Nanobody designs against a bacterial putative pre-16S rRNA nuclease

The starting design was a 114-residue nanobody (VHH) that the modelling could not seat in any definite position on its target, a putative pre-16S rRNA nuclease from bacteria. All structures and binding effects described here, however plausible, were computed rather than measured.

Target sequence: MKRILCLDVGTKRIGVAISDPFGWTAQGLETIARQNAAKDFGKIADLCHSYEVEHVIVGIPLNQEGEVGKEANKINRFQKKLQVFFEEKKMPLLVEGWDERYSTAEAEERLIEMDVSRAKRRKVIDKMAAVIILESYLREHS

Starting nanobody: QVQLVETGGGLVQPGGSLRLSCTASGFKGDNYVATWYRQAPGKQRELVAVIKLADGKTNYTDSVRGRFTISRDNTKNMVYLQMNSLKPEDTAVYYCNVGGLLSWGQGTQVTVSS

Computed backbone of the complex, before any changes:
């Protein structure tokens, strides 16, 4: 039973979520503080080895019309570079983009509803956004 | 604020039964999946059972299938794990989780020993 890893890629941080072995639920795993491509991809690869991941989902922030804007282009490049990194490491991992429109806004709403302080929300928002993206993926593929 | 509290653990003899409870406060709606995990000393935390809160569909790891039953009561915000035919290898701290919660509760200890 292989797990799915989900990434919410930001400028300074990457939120990480992981599925259960049945593909029913998403759980926040950690937040990676970005340094450089080699170190960031290395941390992602380490997580994939530790949890026996064979499928990585990267959230694509499309605009309201479902179109690829400036931020989505940056993430598309990240996704392609990550795929090349896995191929160079001989890791048989699939890297797939997934529509994550409004995932950060939904994450903020959930954290507000949970009465999480503004300071604490900023610390965990990327991880919660990754959970929401992965939940959306699992609902569509169940 | 969302909180998870596991209760119902204890010491039982092999072949005995326990019912674990998970109180999950602070959630809105029932579009979540509830999960029980367990962690034995020196081992990785492992999945035990899952239930979709909306429709009650369940799944189990092979090691507990037929012996454990996960259930829920949405009106009380409760999730349960009925554990029957307990074995020494079921000894662990049991944790629940609901939705994509970012932290774990303290868990509840289950010890199966003569």
């Amino acid at each position: 039973m292989k797990r799915i890893l989900c990434l919410d890629v930001g400028t300074k941080r990457i939120g990480v979520a992981i599925s259960d072995p049945f593909g029913w639920t998403a759980q926040g795993l950690e937040t990676i503080a970005r340094q450089n491509a080699a170190k960031d991809f290395g941390k992602i690869a380490d997580l994939c080895h530790s949890y026996e991941v064979e499928h990585v989902i990267v959230g694509i922030p499309l605009n309201q019309e479902g179109e690829v804007g400036k931020e989505a282009n940056k993430i598309n490049r990240f996704q392609k570079k990550l795929q090349v990194f896995f191929e160079e490491k001989k890791m048989p991992l699939l890297v797939e983009g997934w529509d994550e429109r409004y995932s950060t806004a939904e994450a903020e709403e959930r954290l507000i509803e949970m009465d999480v302080s503004r300071a604490k929300r900023r610390k965990v928002i990327d991880k919660m956004a990754a959970v929401i993206i992965l939940e959306s993926y699992l609902r569509e593929h169940s | 604020q969302v909180q998870l509290v596991e209760t119902g653990g204890g010491l039982v003899q092999p072949g005995g039964s326990l019912r674990l409870s998970c109180t999950a406060s602070g959630f809105k709606g029932d579009n979540y999946v509830a999960t029980w995990y367990r962690q034995a000393p020196g081992k990785q935390r492992e999945l035990v059972a899952v239930i979709k809160l909306a429709d009650g569909k369940t799944n189990y790891t092979d090691s507990v299938r037929g012996r454990f039953t996960i259930s829920r009561d949405n009106t009380k915000n409760m999730v349960y794990l009925q554990m029957n035919s307990l074995k020494p290898e079921d000894t662990a701290v049991y944790y629940c989780n609901v939705g994509g919660l970012l932290s774990w509760g303290q868990g509840t200890q289950v010890t199966v020993s003569s």

Numbering runs sequentially along each chain and follows no antibody scheme. Edited residues always belong to the binder.

The first design combined Y32R + T58A, in CDR1 and CDR2, where neither old residue had an assignable contact. It was predicted to outperform the start and became the current lead. The binder now had a defined position, with Ala58 grazing the target's Trp24 and Arg32 near its Arg110. Neighbouring positive charges should repel, so these contacts did not explain the gain.

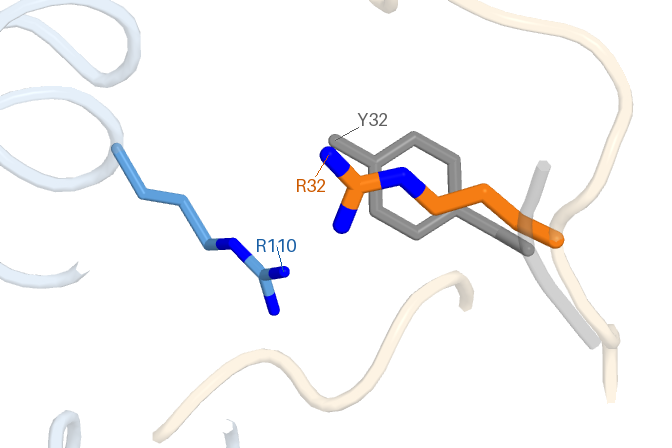
Y32R near the target's Arg110, with the old side chain gray, the new one orange and target residues blue. The close-ups each come from a single predicted structure, whose polar contacts are dashed; the text counts only contacts that most of the models share.

G99K + L102F changed CDR3, where the backbone of Gly99 hydrogen-bonded to the target's Arg110 and Leu102 lay against its Val124, Lys127 and Met128. The computed verdict was detrimental, and the binder lost its defined position. Lysine may have been repelled by Arg110, or phenylalanine may have been too bulky for the leucine's site.

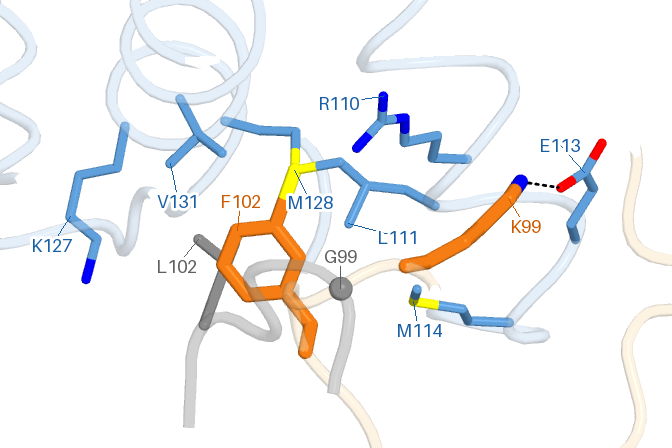
L102F and G99K among target residues including Arg110, Lys127 and Met128.

T35K replaced a CDR1 threonine that lightly touched the target's Thr25. Carrying it, the binder was predicted to interact more weakly than the current lead, and it could not be placed reliably. A long, charged side chain probably fitted poorly so close to the target's strand.

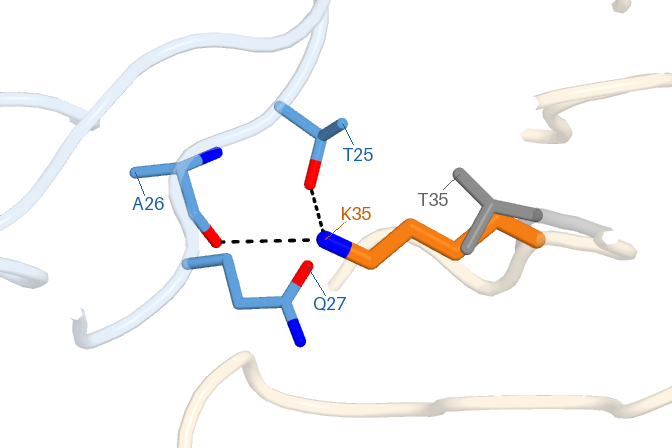
T35K beside the target's Thr25, Ala26 and Gln27.

R32Y + K57L restored the original tyrosine where Arg32 sat near the target's Arg110, and replaced a CDR2 lysine that skimmed its Trp24. Predicted binding was impaired, with no settled arrangement. Removing a like-charge pairing had not been enough to help, though either edit could have caused the loss.

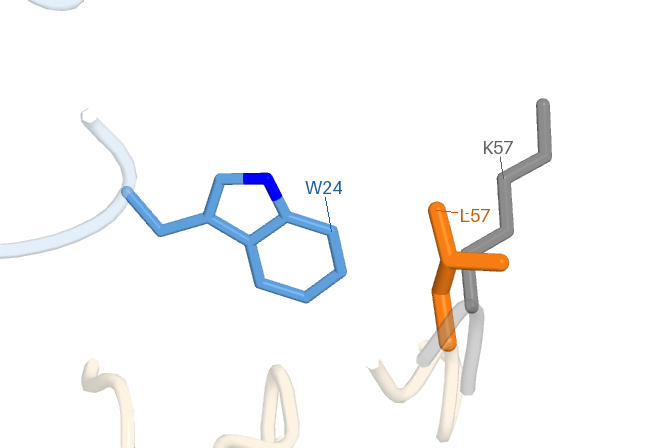
K57L next to the target's Trp24.

V33T altered a CDR1 valine that rested against the target's Trp24 and Thr25. The modelled interface bound worse, and its geometry became uncertain. Threonine keeps valine's branched shape but swaps a methyl for a hydroxyl, so it may have brought polarity to a greasy contact without freeing any space.

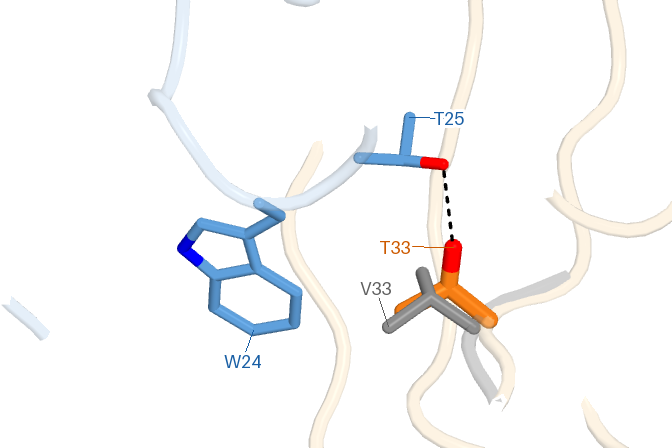
V33T with the target's Trp24 and Thr25.

N59L + L102F changed Asn59 in CDR2, which lay against the target's Phe22 and Trp24, and Leu102, which met its Val124, Lys127 and Met128. This binder was predicted to underperform the current lead and had no dependable placement. Phe102 had now appeared in two losing designs, casting suspicion on its size, though it was never tested alone.

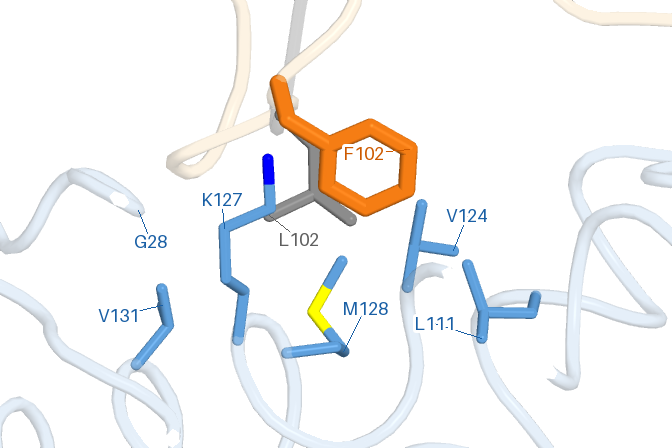
L102F among target residues including Val124, Lys127 and Met128.

R32Y + N59V again removed the arginine near the target's Arg110, along with the asparagine against its Phe22 and Trp24. The pair was predicted to be detrimental and left the binder's position unresolved. Neither hydrophobic replacement for Asn59 had been part of a gain, despite the aromatic neighbours, but the loss of Arg32 could equally have been responsible here.

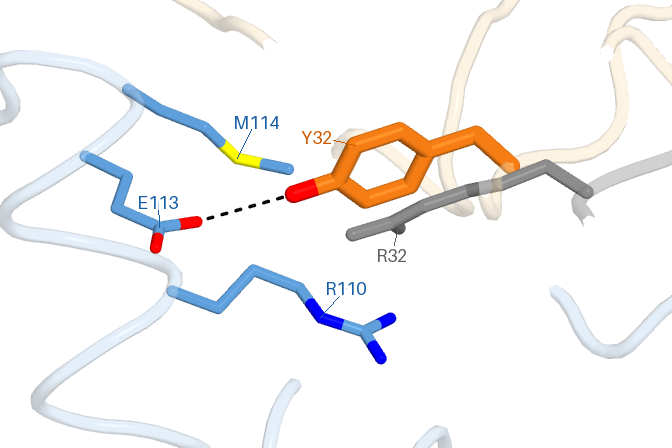
R32Y near the target's Arg110, Glu113 and Met114.

V50K + A58I + G99Y + L101K spanned CDR2 and CDR3. Val50 had pressed against the target's Phe22 and Trp24, Ala58 had grazed Trp24, Gly99 had bonded to Arg110, and Leu101 had leaned on Met114. The predicted interaction was far weaker than the current lead's, with no trustworthy pose. Putting charges into hydrophobic contacts and enlarging small residues were both plausible causes.

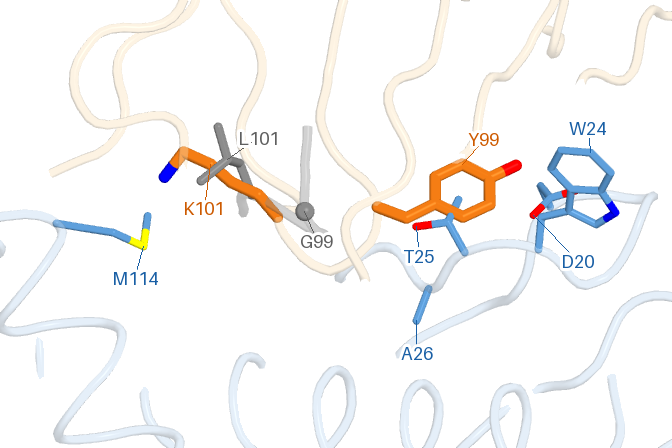
G99Y and L101K, laid onto the earlier design's pose, with target residues including Trp24, Thr25 and Met114.

K57E + L101N reversed the charge of the lysine skimming the target's Trp24 and replaced the leucine against its Met114. Predicted binding was greatly improved, and this became the current lead. Glu57 lay more fully against Trp24, while Asn101 only brushed Met114. The binder's Gly100 gained a backbone-to-backbone hydrogen bond with the target's Ala26, and its Tyr37 lost a hydrogen bond to the target's Gln27. The pair may have let CDR3 settle along the target's strand, though neither edit could be credited alone.

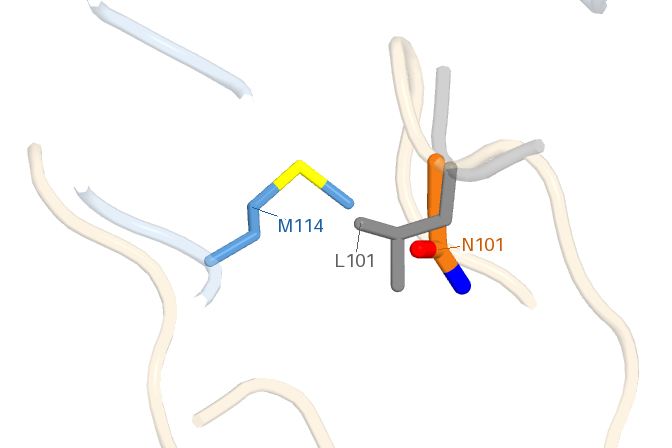
L101N beside the target's Met114.

K52T + A58Q + N59D + G99N came next. Lys52 and Asn59 had lain against the target's Trp24, Asn59 also met Phe22, and Ala58 grazed Trp24. Gly99 by now lightly touched the target's Thr25, Ala26 and Glu135. The interface was predicted to bind far worse, and no stable placement emerged. Disturbing several residues around Trp24 may have cost an anchor, or Asn99 may have crowded the strand.

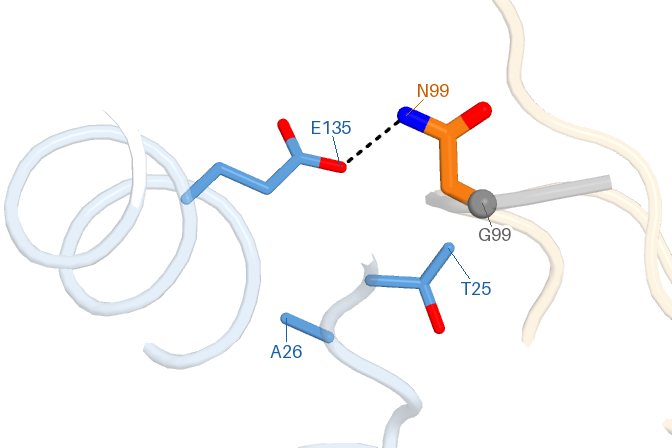
G99N with the target's Thr25, Ala26 and Glu135.

V33G removed the valine side chain resting on the target's Trp24 and Thr25. The binder was predicted to outperform the current lead and took its place. Gly33 only skimmed Thr25, but new backbone-to-backbone hydrogen bonds joined the binder's Gln1 to the target's Met114 and its Asn101 to the target's Gly28. Extra room or flexibility probably allowed a closer fit, which the valine-sized threonine could not have offered.

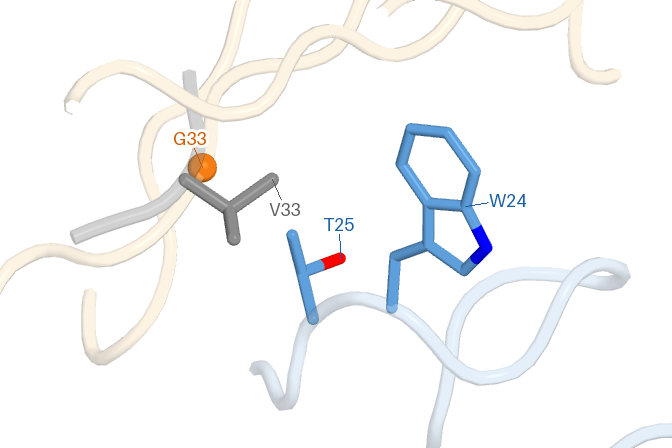
V33G beside the target's Trp24 and Thr25.

G26F put an aromatic ring on a CDR1 glycine that had only glancing contact with the target's Met114. The computed verdict was detrimental. Phe26 did press against Met114, and the binder's backbone bond to that residue moved from Gln1 to Val2. However, the backbone bonds from Gly100 and Asn101 to the target's Ala26 and Gly28 disappeared. The ring seemed to gain local contact by shifting CDR3 off the strand.

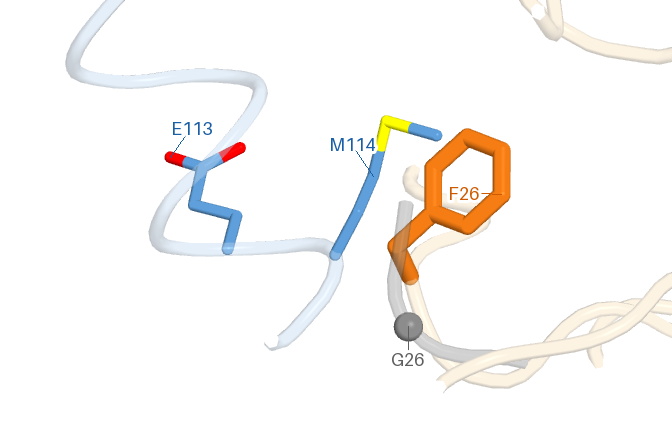
G26F near the target's Glu113 and Met114, with the old binder laid onto the new pose.

E57F + N101Q replaced the glutamate against the target's Trp24 and the asparagine whose backbone bonded to its Gly28. The resulting interaction was predicted to be far weaker than the current lead's. Phe57 still lay against Trp24, but Gln101 only brushed Gln27, Gly28 and Met114, without the backbone bond. That lost pairing was a likely cause, though Phe57 may have contributed.

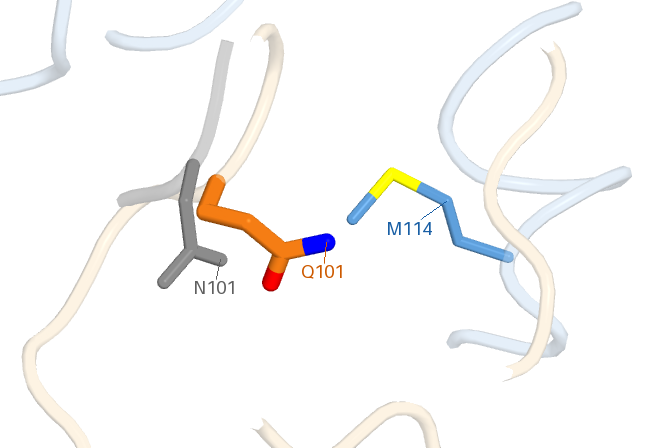
N101Q beside the target's Met114.

A34K + A58S + G99S + S103T touched all three CDRs at lightly engaged positions. Ala34 had grazed the target's Thr25, Ala58 its Trp24, Gly99 its Thr25, Ala26 and Glu135, and Ser103 its Gln27. Predicted binding was improved, making this the current lead. Ser99 sat against Thr25 and hydrogen-bonded to the backbone of Ala26. Lys34 made no consistent contact, and Ser58 and Thr103 remained marginal. Elsewhere, the binder's Lys28 reached the target's Met114, and its Asp30 formed a salt bridge with Arg139 while approaching the like-charged Glu135. Serine's small, hydrogen-bonding side chain offered the most direct explanation, but its effect was not isolated.

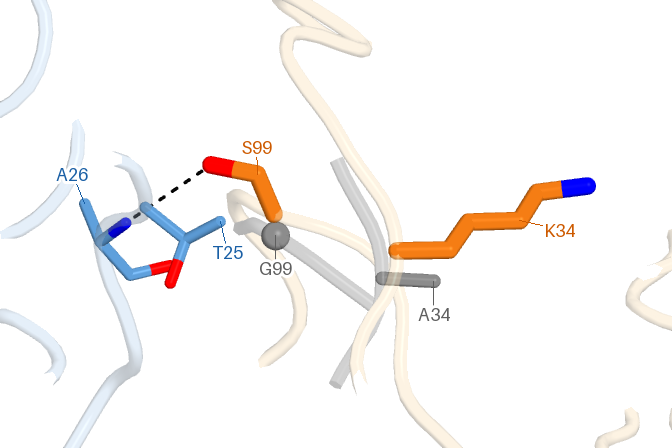
G99S and A34K with the target's Thr25 and Ala26.

N97G + S99Q changed Asn97, which hydrogen-bonded to the target's Gln27, and Ser99, which met its Thr25 and Ala26. The modelled interface bound far worse, and the binder no longer had a clear position. Glycine could not supply the asparagine's side-chain bond, and glutamine was probably too long for the serine's space.

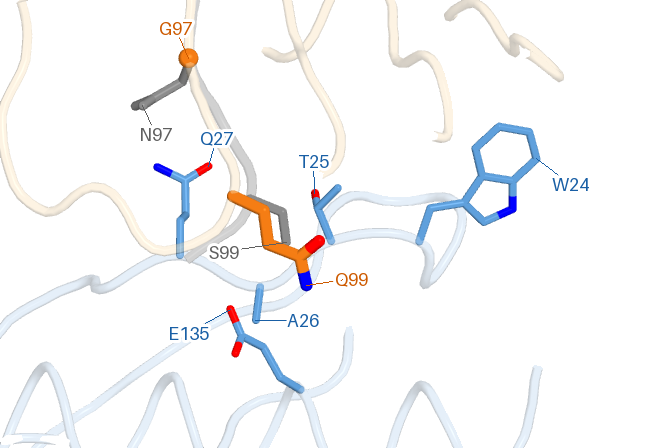
S99Q and N97G with the target's Trp24 through Gln27 and Glu135.

The best design overall was therefore the one produced by A34K + A58S + G99S + S103T. It was predicted to bind far better than the start, with a well-defined interface, and differed from it by Y32R + V33G + A34K + K57E + T58S + G99S + L101N + S103T.

Final nanobody: QVQLVETGGGLVQPGGSLRLSCTASGFKGDNRGKTWYRQAPGKQRELVAVIKLADGESNYTDSVRGRFTISRDNTKNMVYLQMNSLKPEDTAVYYCNVSGNLTWGQGTQVTVSS

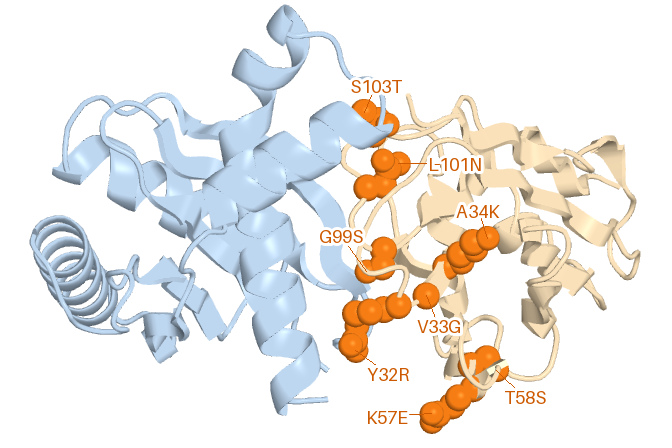
The whole final complex, with the target pale blue, the binder pale orange and side chains that differ from the start as orange spheres.

The predictions favored a binder whose CDR3 hydrogen-bonds along the target's strand from Thr25 to Gly28. Asn97 bonded to Gln27, Ser99 and Gly100 to Ala26, and the backbone of Asn101 to Gln27 and Gly28. Small residues suited this approach, with glycine at binder positions 26 and 33, threonine at 35 and serine at 99. Every design with a residue larger than serine at 99 lost, although each carried other edits too.

Beside the strand, the target's Phe22 and Trp24 were covered by the binder's Leu47, Val50, Lys52, Glu57 and Asn59. Polar side chains served here alongside aliphatic ones, and no design adding hydrophobic bulk at 57 or 59 came out ahead. The binder's Leu102 suited the helical patch of Val124, Lys127 and Met128, and its Gln1, Phe27 and Lys28 held the target's Met114. Arg32 ended up bonding to the backbone of the target's Trp24 and resting on Leu138, while Asp30 paired with Arg139. The predictions favored keeping these contacts and avoiding threonine at 33, lysine at 35, rings at 26 and probably 102, and any added contact that costs the backbone bonds along the strand.